Biochemist: The target is the PH domain of human Rho GTPase-activating protein 10, and the binder is a nanobody.

Target sequence: QFTAEGYLYVQEKRPAPFGSSWVKHYCMYRKAAKKFNMIPFEHRSGGKLGDGEVFFLKECTKRHTDSIDRRFCFDIEAADRPGVSLTMQAFSEEERKQWLEALGGKEA

Starting nanobody: DVQLQASGGGSVQAGGSLRLSCVASQNIDSDDFLGWYRQVPGSQRERVALIFAGLIFYAGSVEGRFTISRDNAKNSIYLQMNNLKPEDSAVYYCRALFDKYYWGQGTQVTVSS

Here is the predicted structure of the unmutated complex.
Amino acid sequence: QFTAEGYLYVQEKRPAPFGSSWVKHYCMYRKAAKKFNMIPFEHRSGGKLGDGEVFFLKECTKRHTDSIDRRFCFDIEAADRPGVSLTMQAFSEEERKQWLEALGGKEA
Amino acid sequence: DVQLQASGGGSVQAGGSLRLSCVASQNIDSDDFLGWYRQVPGSQRERVALIFAGLIFYAGSVEGRFTISRDNAKNSIYLQMNNLKPEDSAVYYCRALFDKYYWGQGTQVTVSS
């Protein structure tokens, strides 16, 4: 089965008055199991590595720029987390296309 | 239920080496988070090393001295510990994230001066 792997920014909600922050994660998707694994990764001298997280994919949807003020975004819904949606940002349009293809993503 | 069995601890003089092993009761794959942690009495467990896909992480205190690896065919994770120091003395635990987190039983490492 096809596997996708690489870095993505993941939107992290912050308490008011702070807006969202975007945290870089190293991610891997295994299509056969619809298993998405990610870990927050801050690569700096002396940087800290967050804890890993797994979820099982339900749906992936491309985000258009006019619906979010950031390029190359897409949303993921997890089957094991009803009502929860994660917004991801790839590093380029080409990378977003690769992720959408691997995840079976749709237009919104 | 998933079991993780850690082994390979022991006593060694400073400068010595040990190799820890951890065997999982289910298949492991590259998308699993596999790591080694250690704990001294009265402290929280601290992450020593992690392997996930193409990513490997080491705590700064062990970088260059410890090496994490895996053998998927044997459902095993390893920690090669070289140039051991007394401050490396601790109980070492393996940890895996499959569908949820699982911990192994600890294996004691004691490094004497």

How does the nanobody sit?

Structural biologist: All the structures and binding outcomes here come from computation, not measurement. With each chain numbered sequentially, CDR1 and CDR2 cover target strands bearing Tyr26, Met28, Asn37 and Ile39, largely through the binder's Phe33 and Phe52. CDR3 and framework residue Arg47 meet the target's loop from Leu49 to Gly52. The binder's Asp31, Asp32 and Arg95 form salt bridges with the target's Arg30, Lys35 and Asp51, respectively.

Biochemist: Taking that as the reference, what does Phe57→Leu do in CDR2?

Structural biologist: Predicted affinity decreases. Phenylalanine rests against the target's Leu49, whereas leucine meets the target's Phe41 instead, and the backbone hydrogen bond from binder Gly54 to target Glu5 disappears. The smaller side chain may fill this space less well.

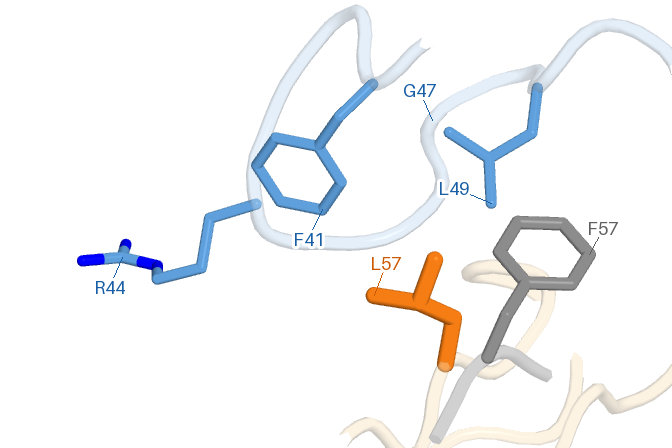
Phe57→Leu near the target's Phe41 and Leu49, with the old side chain in gray, the new one in orange and target residues in blue. These views use one predicted model apiece and draw its polar contacts as dashes; a bond that most other predictions lack is treated as absent in the text.

Biochemist: What about Phe33→Lys, in CDR1?

Structural biologist: It is computed to be strongly unfavorable. The ring lies over the target's Asn37, Met38, Ile39 and Gly52, and with lysine the nanobody has no reliable placement. Burying a charge on this uncharged patch is a plausible cost.

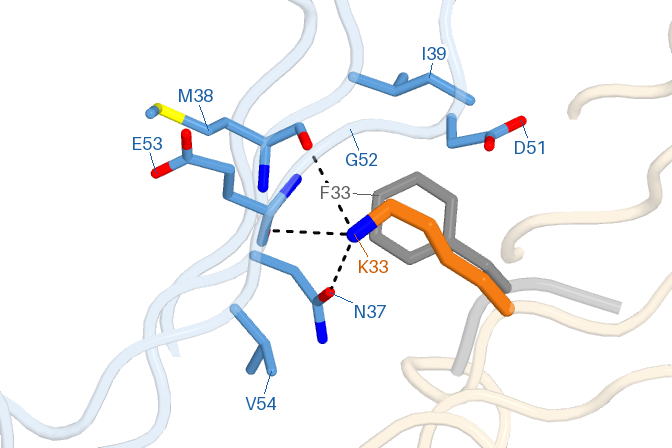
Phe33→Lys beside the target's Asn37, Met38, Ile39 and Gly52.

Biochemist: And Ile56→Thr, in CDR2?

Structural biologist: Predicted affinity increases, and this variant becomes the reference. Neither side chain consistently touches the target, so any effect is probably indirect. Binder Asp29 gains a salt bridge with target Arg30, and the binder's Phe33 and Phe57 reach the target's Met28 and Phe41, respectively. Other contacts go, including the Gly54 hydrogen bond to target Glu5, so the cause remains unclear.

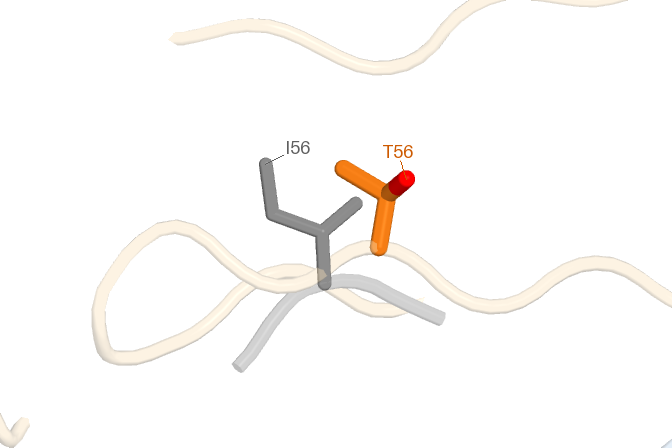
Ile56→Thr, with no target residue near enough to be drawn.

Biochemist: How does Phe33→Gln fare?

Structural biologist: It is computed to be favorable, and joins Thr56 in the reference. Glutamine gives up the ring's contacts with the target's Met28 and Gly52, but stays against Asn37 and Ile39 and hydrogen-bonds to Asn37 and the Met38 backbone. Binder Phe52 also gains contact with the target's Asn37 and Met38. A neutral amide seems to satisfy polar groups that a ring can only cover.

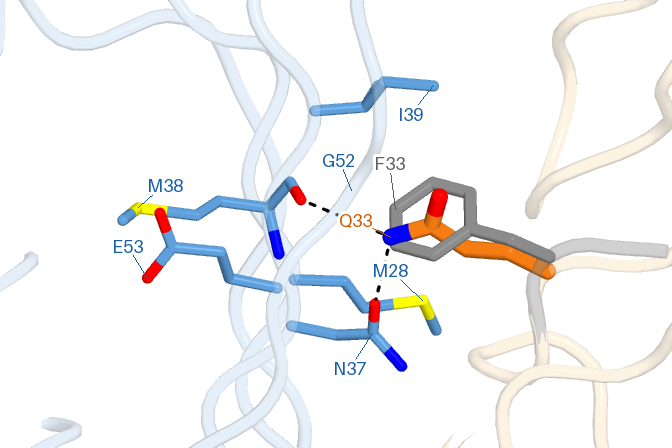
Phe33→Gln among the target's Met28, Asn37, Met38 and Ile39.

Biochemist: What happens with Ser30→Asp, in CDR1?

Structural biologist: Predicted affinity is essentially unchanged, so the reference stays. Serine only grazes the target's Met28, and aspartate finds no lasting partner, which suggests this position contributes little.

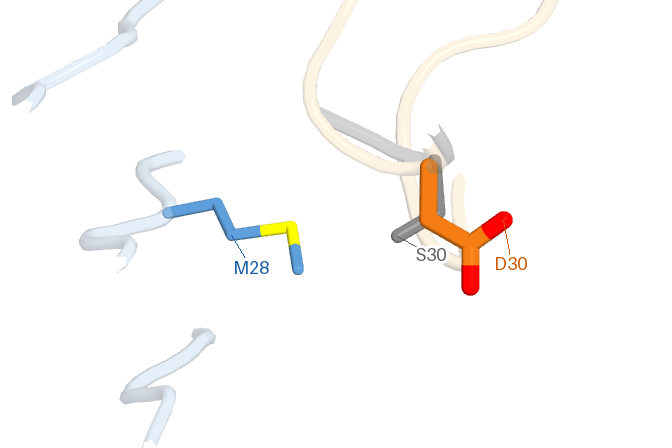
Ser30→Asp near the target's Met28.

Biochemist: And Phe52→Met, in CDR2?

Structural biologist: That mutation is computed to be unfavorable. Phenylalanine spans the target's Tyr26, Met28, Asn37, Met38 and Ile39, while methionine keeps only Tyr26 and Ile39. Both are hydrophobic, but a broad, flat ring probably covers these strands better than a thin, flexible chain.

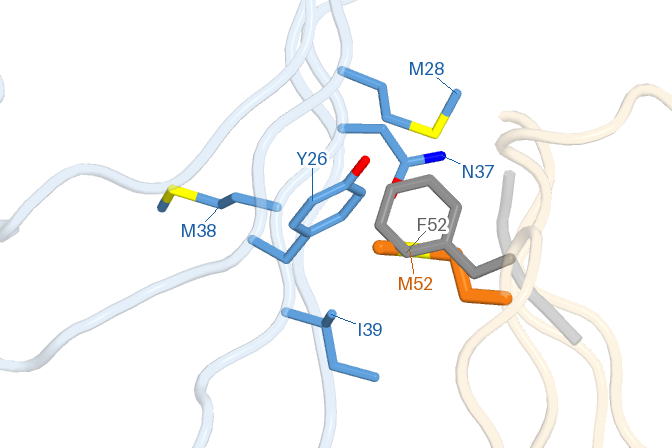
Phe52→Met facing the target's Tyr26, Met28, Asn37, Met38 and Ile39.

Biochemist: What of Phe52→Tyr + Leu55→Asn + Leu97→Phe, across CDR2 and CDR3?

Structural biologist: Predicted affinity decreases sharply, and the nanobody sits differently. Tyr52 leaves the target's Tyr26, Met38 and Ile39 and reaches its Phe2. Asn55 loses leucine's contact with target Tyr26 and merely brushes Met28. Phe97 trades the target's Gly52 and Glu53 for its Lys35 and Phe56, keeping Val54. Added polarity or bulk could disturb the fit, but no single mutation can be blamed.

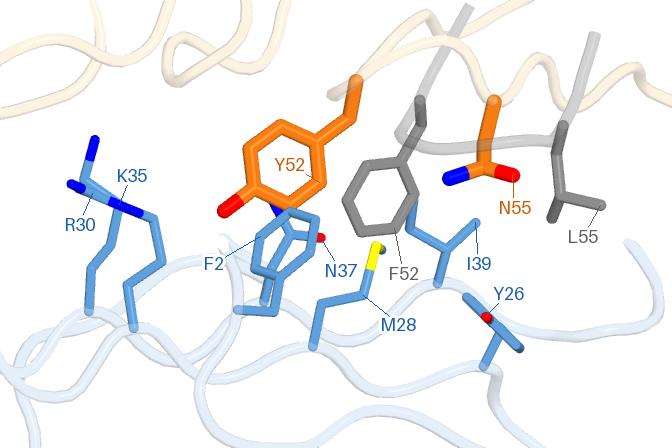
Phe52→Tyr and Leu55→Asn with the target's Phe2, Tyr26, Met28, Asn37 and Ile39.

Biochemist: How about Gly54→Leu + Leu55→Ile + Phe57→Leu, all in CDR2?

Structural biologist: The combination is computed to be unfavorable. Leu54 loses glycine's faint contact with target Glu5, Ile55 keeps target Tyr26 and adds Phe41, and Leu57 still meets target Leu49. Elsewhere, binder Arg47 loses a salt bridge to target Asp51, and binder Phe98 a backbone hydrogen bond to target Lys35. Phe57→Leu is unfavorable alone in the starting design, so it may contribute here.

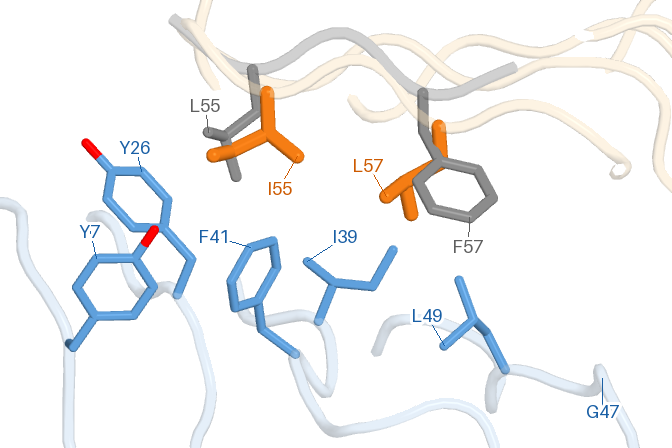
Phe57→Leu and Leu55→Ile near the target's Tyr26, Phe41 and Leu49.

Biochemist: What does Asp31→Glu do in CDR1?

Structural biologist: Predicted affinity decreases. Glutamate preserves the salt bridge to target Arg30 and the backbone hydrogen bond to target Asn37, but loses aspartate's contact with Lys35. Binder Phe52 also slips off target Met38. With the charge unchanged, the extra length is the likely problem.

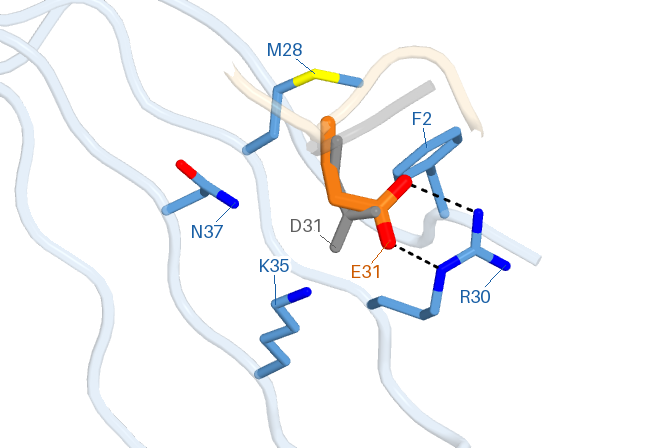
Asp31→Glu beside the target's Met28, Arg30, Lys35 and Asn37.

Biochemist: And Asp31→Asn?

Structural biologist: Here the decrease in predicted affinity is large. Asparagine makes backbone hydrogen bonds to the target's Lys35 and Asn37, but loses the salt bridge and all contact with Arg30. Since it is about the size of aspartate, the comparison with glutamate suggests that charge matters even more than length.

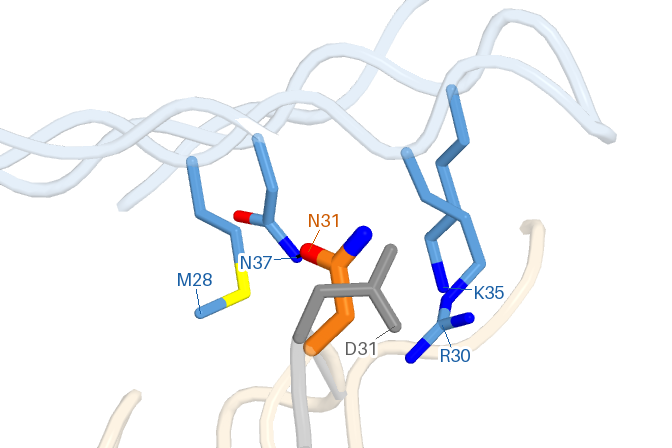
Asp31→Asn beside the target's Met28, Arg30, Lys35 and Asn37.

Biochemist: What about Ala53→Arg, in CDR2?

Structural biologist: It is computed to be highly unfavorable. Alanine tucks against the target's Glu5 and Met28, and with arginine no dependable complex emerges. Despite the acid nearby, there may simply be no room for so long a side chain.

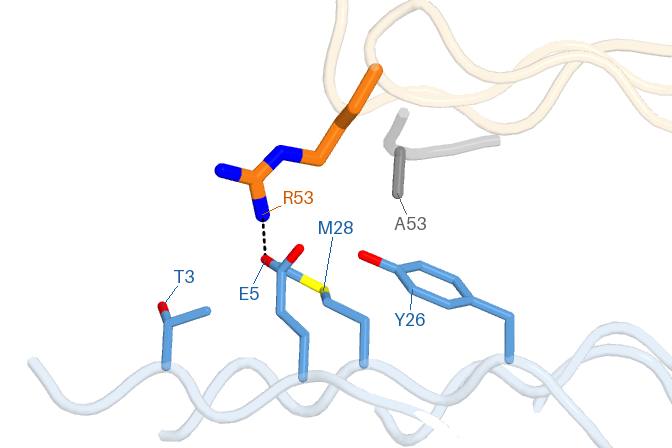
Ala53→Arg near the target's Glu5, Tyr26 and Met28.

Biochemist: How does Phe98→Asp fare in CDR3?

Structural biologist: Predicted affinity decreases steeply, and the binding arrangement becomes uncertain. Phe98 hydrogen-bonds to target Lys35 through its backbone, which aspartate could also do, so that contact does not explain the result. The ring may help shape CDR3.

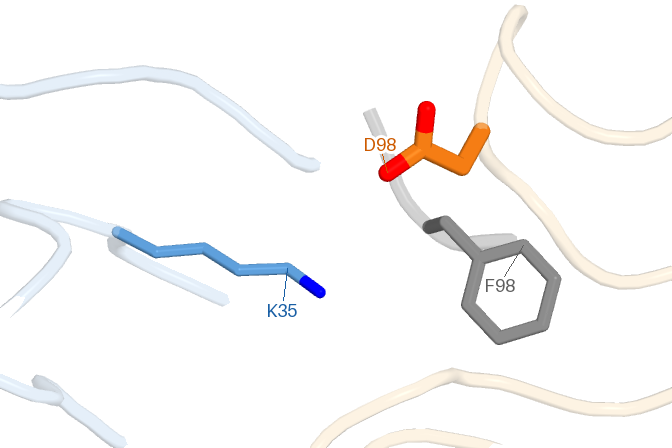
Phe98→Asp beside the target's Lys35.

Biochemist: And Asp29→Tyr + Ser30→Asp + Gly54→Arg, across CDR1 and CDR2?

Structural biologist: Together they are computed to be favorable, and all enter the reference. Tyr29 lies against target Arg30 in place of aspartate's salt bridge, and Asp30 only skims target Met28. Where glycine hardly reaches target Glu5, Arg54 leans on it, forming a salt bridge and a backbone hydrogen bond. That pairing is an attractive explanation, and Ser30→Asp alone is neutral, but the effects of Tyr29 and Arg54 cannot be separated.

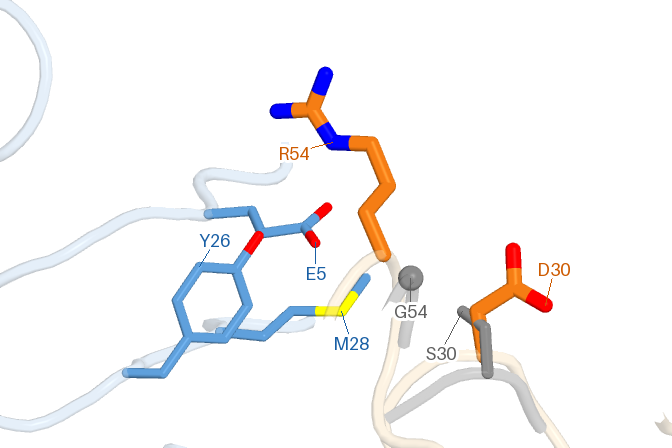
Gly54→Arg and Ser30→Asp with the target's Glu5, Tyr26 and Met28.

Biochemist: What happens with Gln33→Asn + Leu50→Met + Arg95→Lys, spread over the CDRs?

Structural biologist: Predicted affinity decreases greatly. Asn33 loses glutamine's hydrogen bonds to the target's Asn37 and Met38, and Lys95 loses arginine's salt bridge to target Asp51. Met50 sits closer than leucine to the target's Ile39 and Leu49, while binder Arg54 loosens its hold on target Glu5. Shorter reach at binder positions 33 and 95 may be responsible, though neither change is isolated.

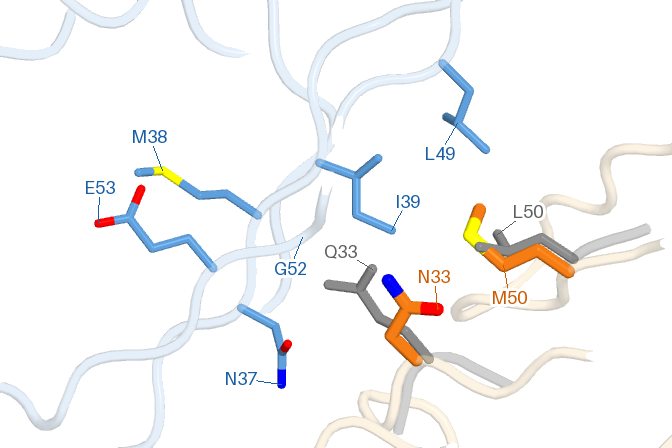
Gln33→Asn and Leu50→Met near the target's Asn37, Met38, Ile39 and Leu49.

Biochemist: And Leu50→Asp + Leu55→Glu + Arg95→Gly?

Structural biologist: This variant is computed to be very unfavorable, with no trustworthy docking. It puts acids where leucines face the target's Ile39, Leu49 and Tyr26, and removes the arginine that pairs with target Asp51. Any of these changes could be costly.

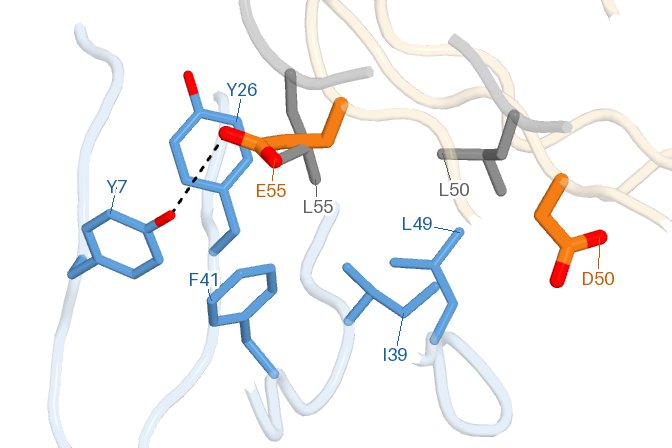
Leu55→Glu and Leu50→Asp near the target's Tyr26, Ile39 and Leu49.

Biochemist: What does Asp32→Lys do in CDR1?

Structural biologist: It brings a large decrease in predicted affinity. A salt bridge with target Lys35 gives way to neighboring positive charges, which probably repel. Binder Asp31 now pairs with that lysine, but binder Phe98 loses its backbone hydrogen bond to it.

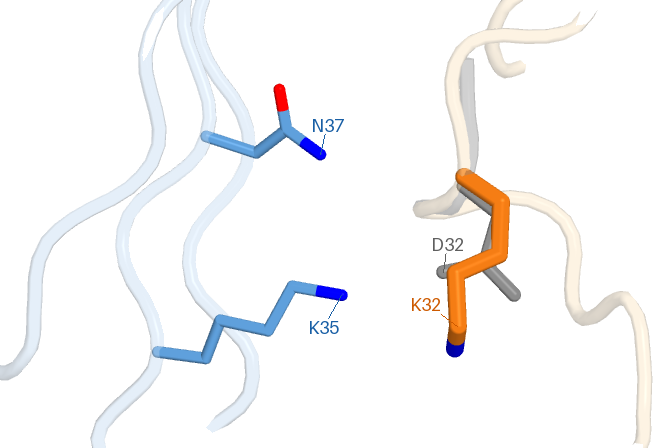
Asp32→Lys beside the target's Lys35 and Asn37.

Biochemist: How about Leu50→Ser, in CDR2?

Structural biologist: That is computed to be strongly unfavorable. Leucine only lightly touches the target's Ile39 and Leu49, and serine keeps just a trace of the Leu49 contact. Binder Gln33 also sits less snugly against target Asn37, and binder Arg54 against target Glu5. The direct loss seems too small for the effect, so leucine may support the surrounding binder residues.

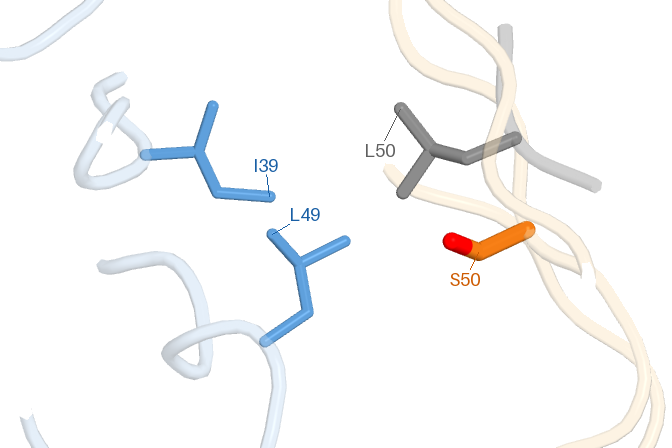
Leu50→Ser near the target's Ile39 and Leu49.

Biochemist: And Leu55→Tyr, in CDR2?

Structural biologist: Predicted affinity decreases. Tyrosine keeps target Tyr26 and adds Phe41 and Leu49, but neighboring binder Arg54 loses its close fit and backbone hydrogen bond with target Glu5. The larger ring may gain its contacts by displacing the loop.

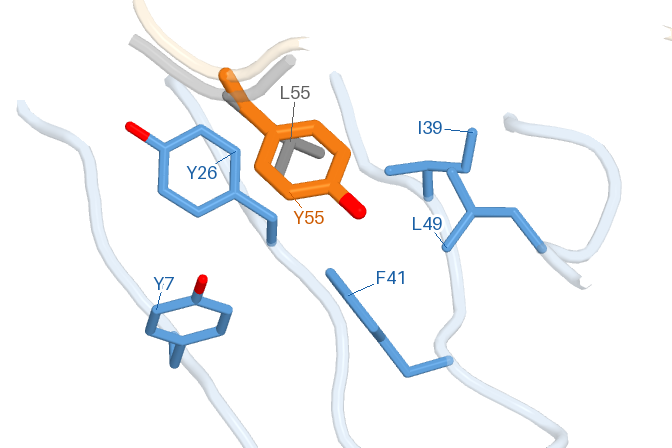
Leu55→Tyr among the target's Tyr26, Phe41 and Leu49.

Biochemist: Which design comes out best overall?

Structural biologist: The one carrying Asp29→Tyr + Ser30→Asp + Phe33→Gln + Gly54→Arg + Ile56→Thr. Its predicted affinity is far above that of the starting design, and its interface is modelled with confidence.

Final nanobody: DVQLQASGGGSVQAGGSLRLSCVASQNIYDDDQLGWYRQVPGSQRERVALIFARLTFYAGSVEGRFTISRDNAKNSIYLQMNNLKPEDSAVYYCRALFDKYYWGQGTQVTVSS

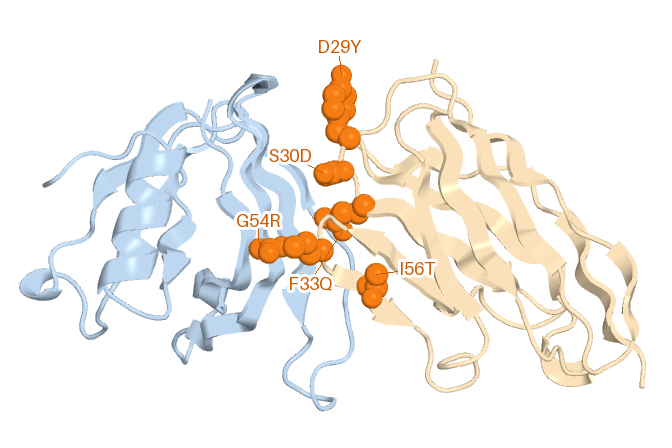
The whole final complex, with the target in pale blue, the binder in pale orange and side chains that differ from the start as orange spheres.

Biochemist: So what does this target want from a binder?

Structural biologist: The predictions favor a hydrophobic center with well-matched polar groups around it. Binder Phe52 covers the target strands from Tyr26 to Ile39, accompanied by a small residue at 53, leucines at 50 and 55, and phenylalanine at 57. Glutamine at binder position 33 supplies hydrogen bonds to the target's Asn37 and Met38. Aspartates at 31 and 32 answer the target's Arg30 and Lys35, and arginines at 54 and 95 answer its Glu5 and Asp51, though the evidence for those arginines comes from combined mutations. The binder's Thr56 and Phe98 are also favored, apparently for indirect reasons.

The predictions argue against positive charge at binder positions 32 and 33, lengthening or neutralizing Asp31, a long side chain at 53, and small polar residues at 50. Extra contacts, as with tyrosine at 55, appear to be a poor trade when they unsettle those already in place.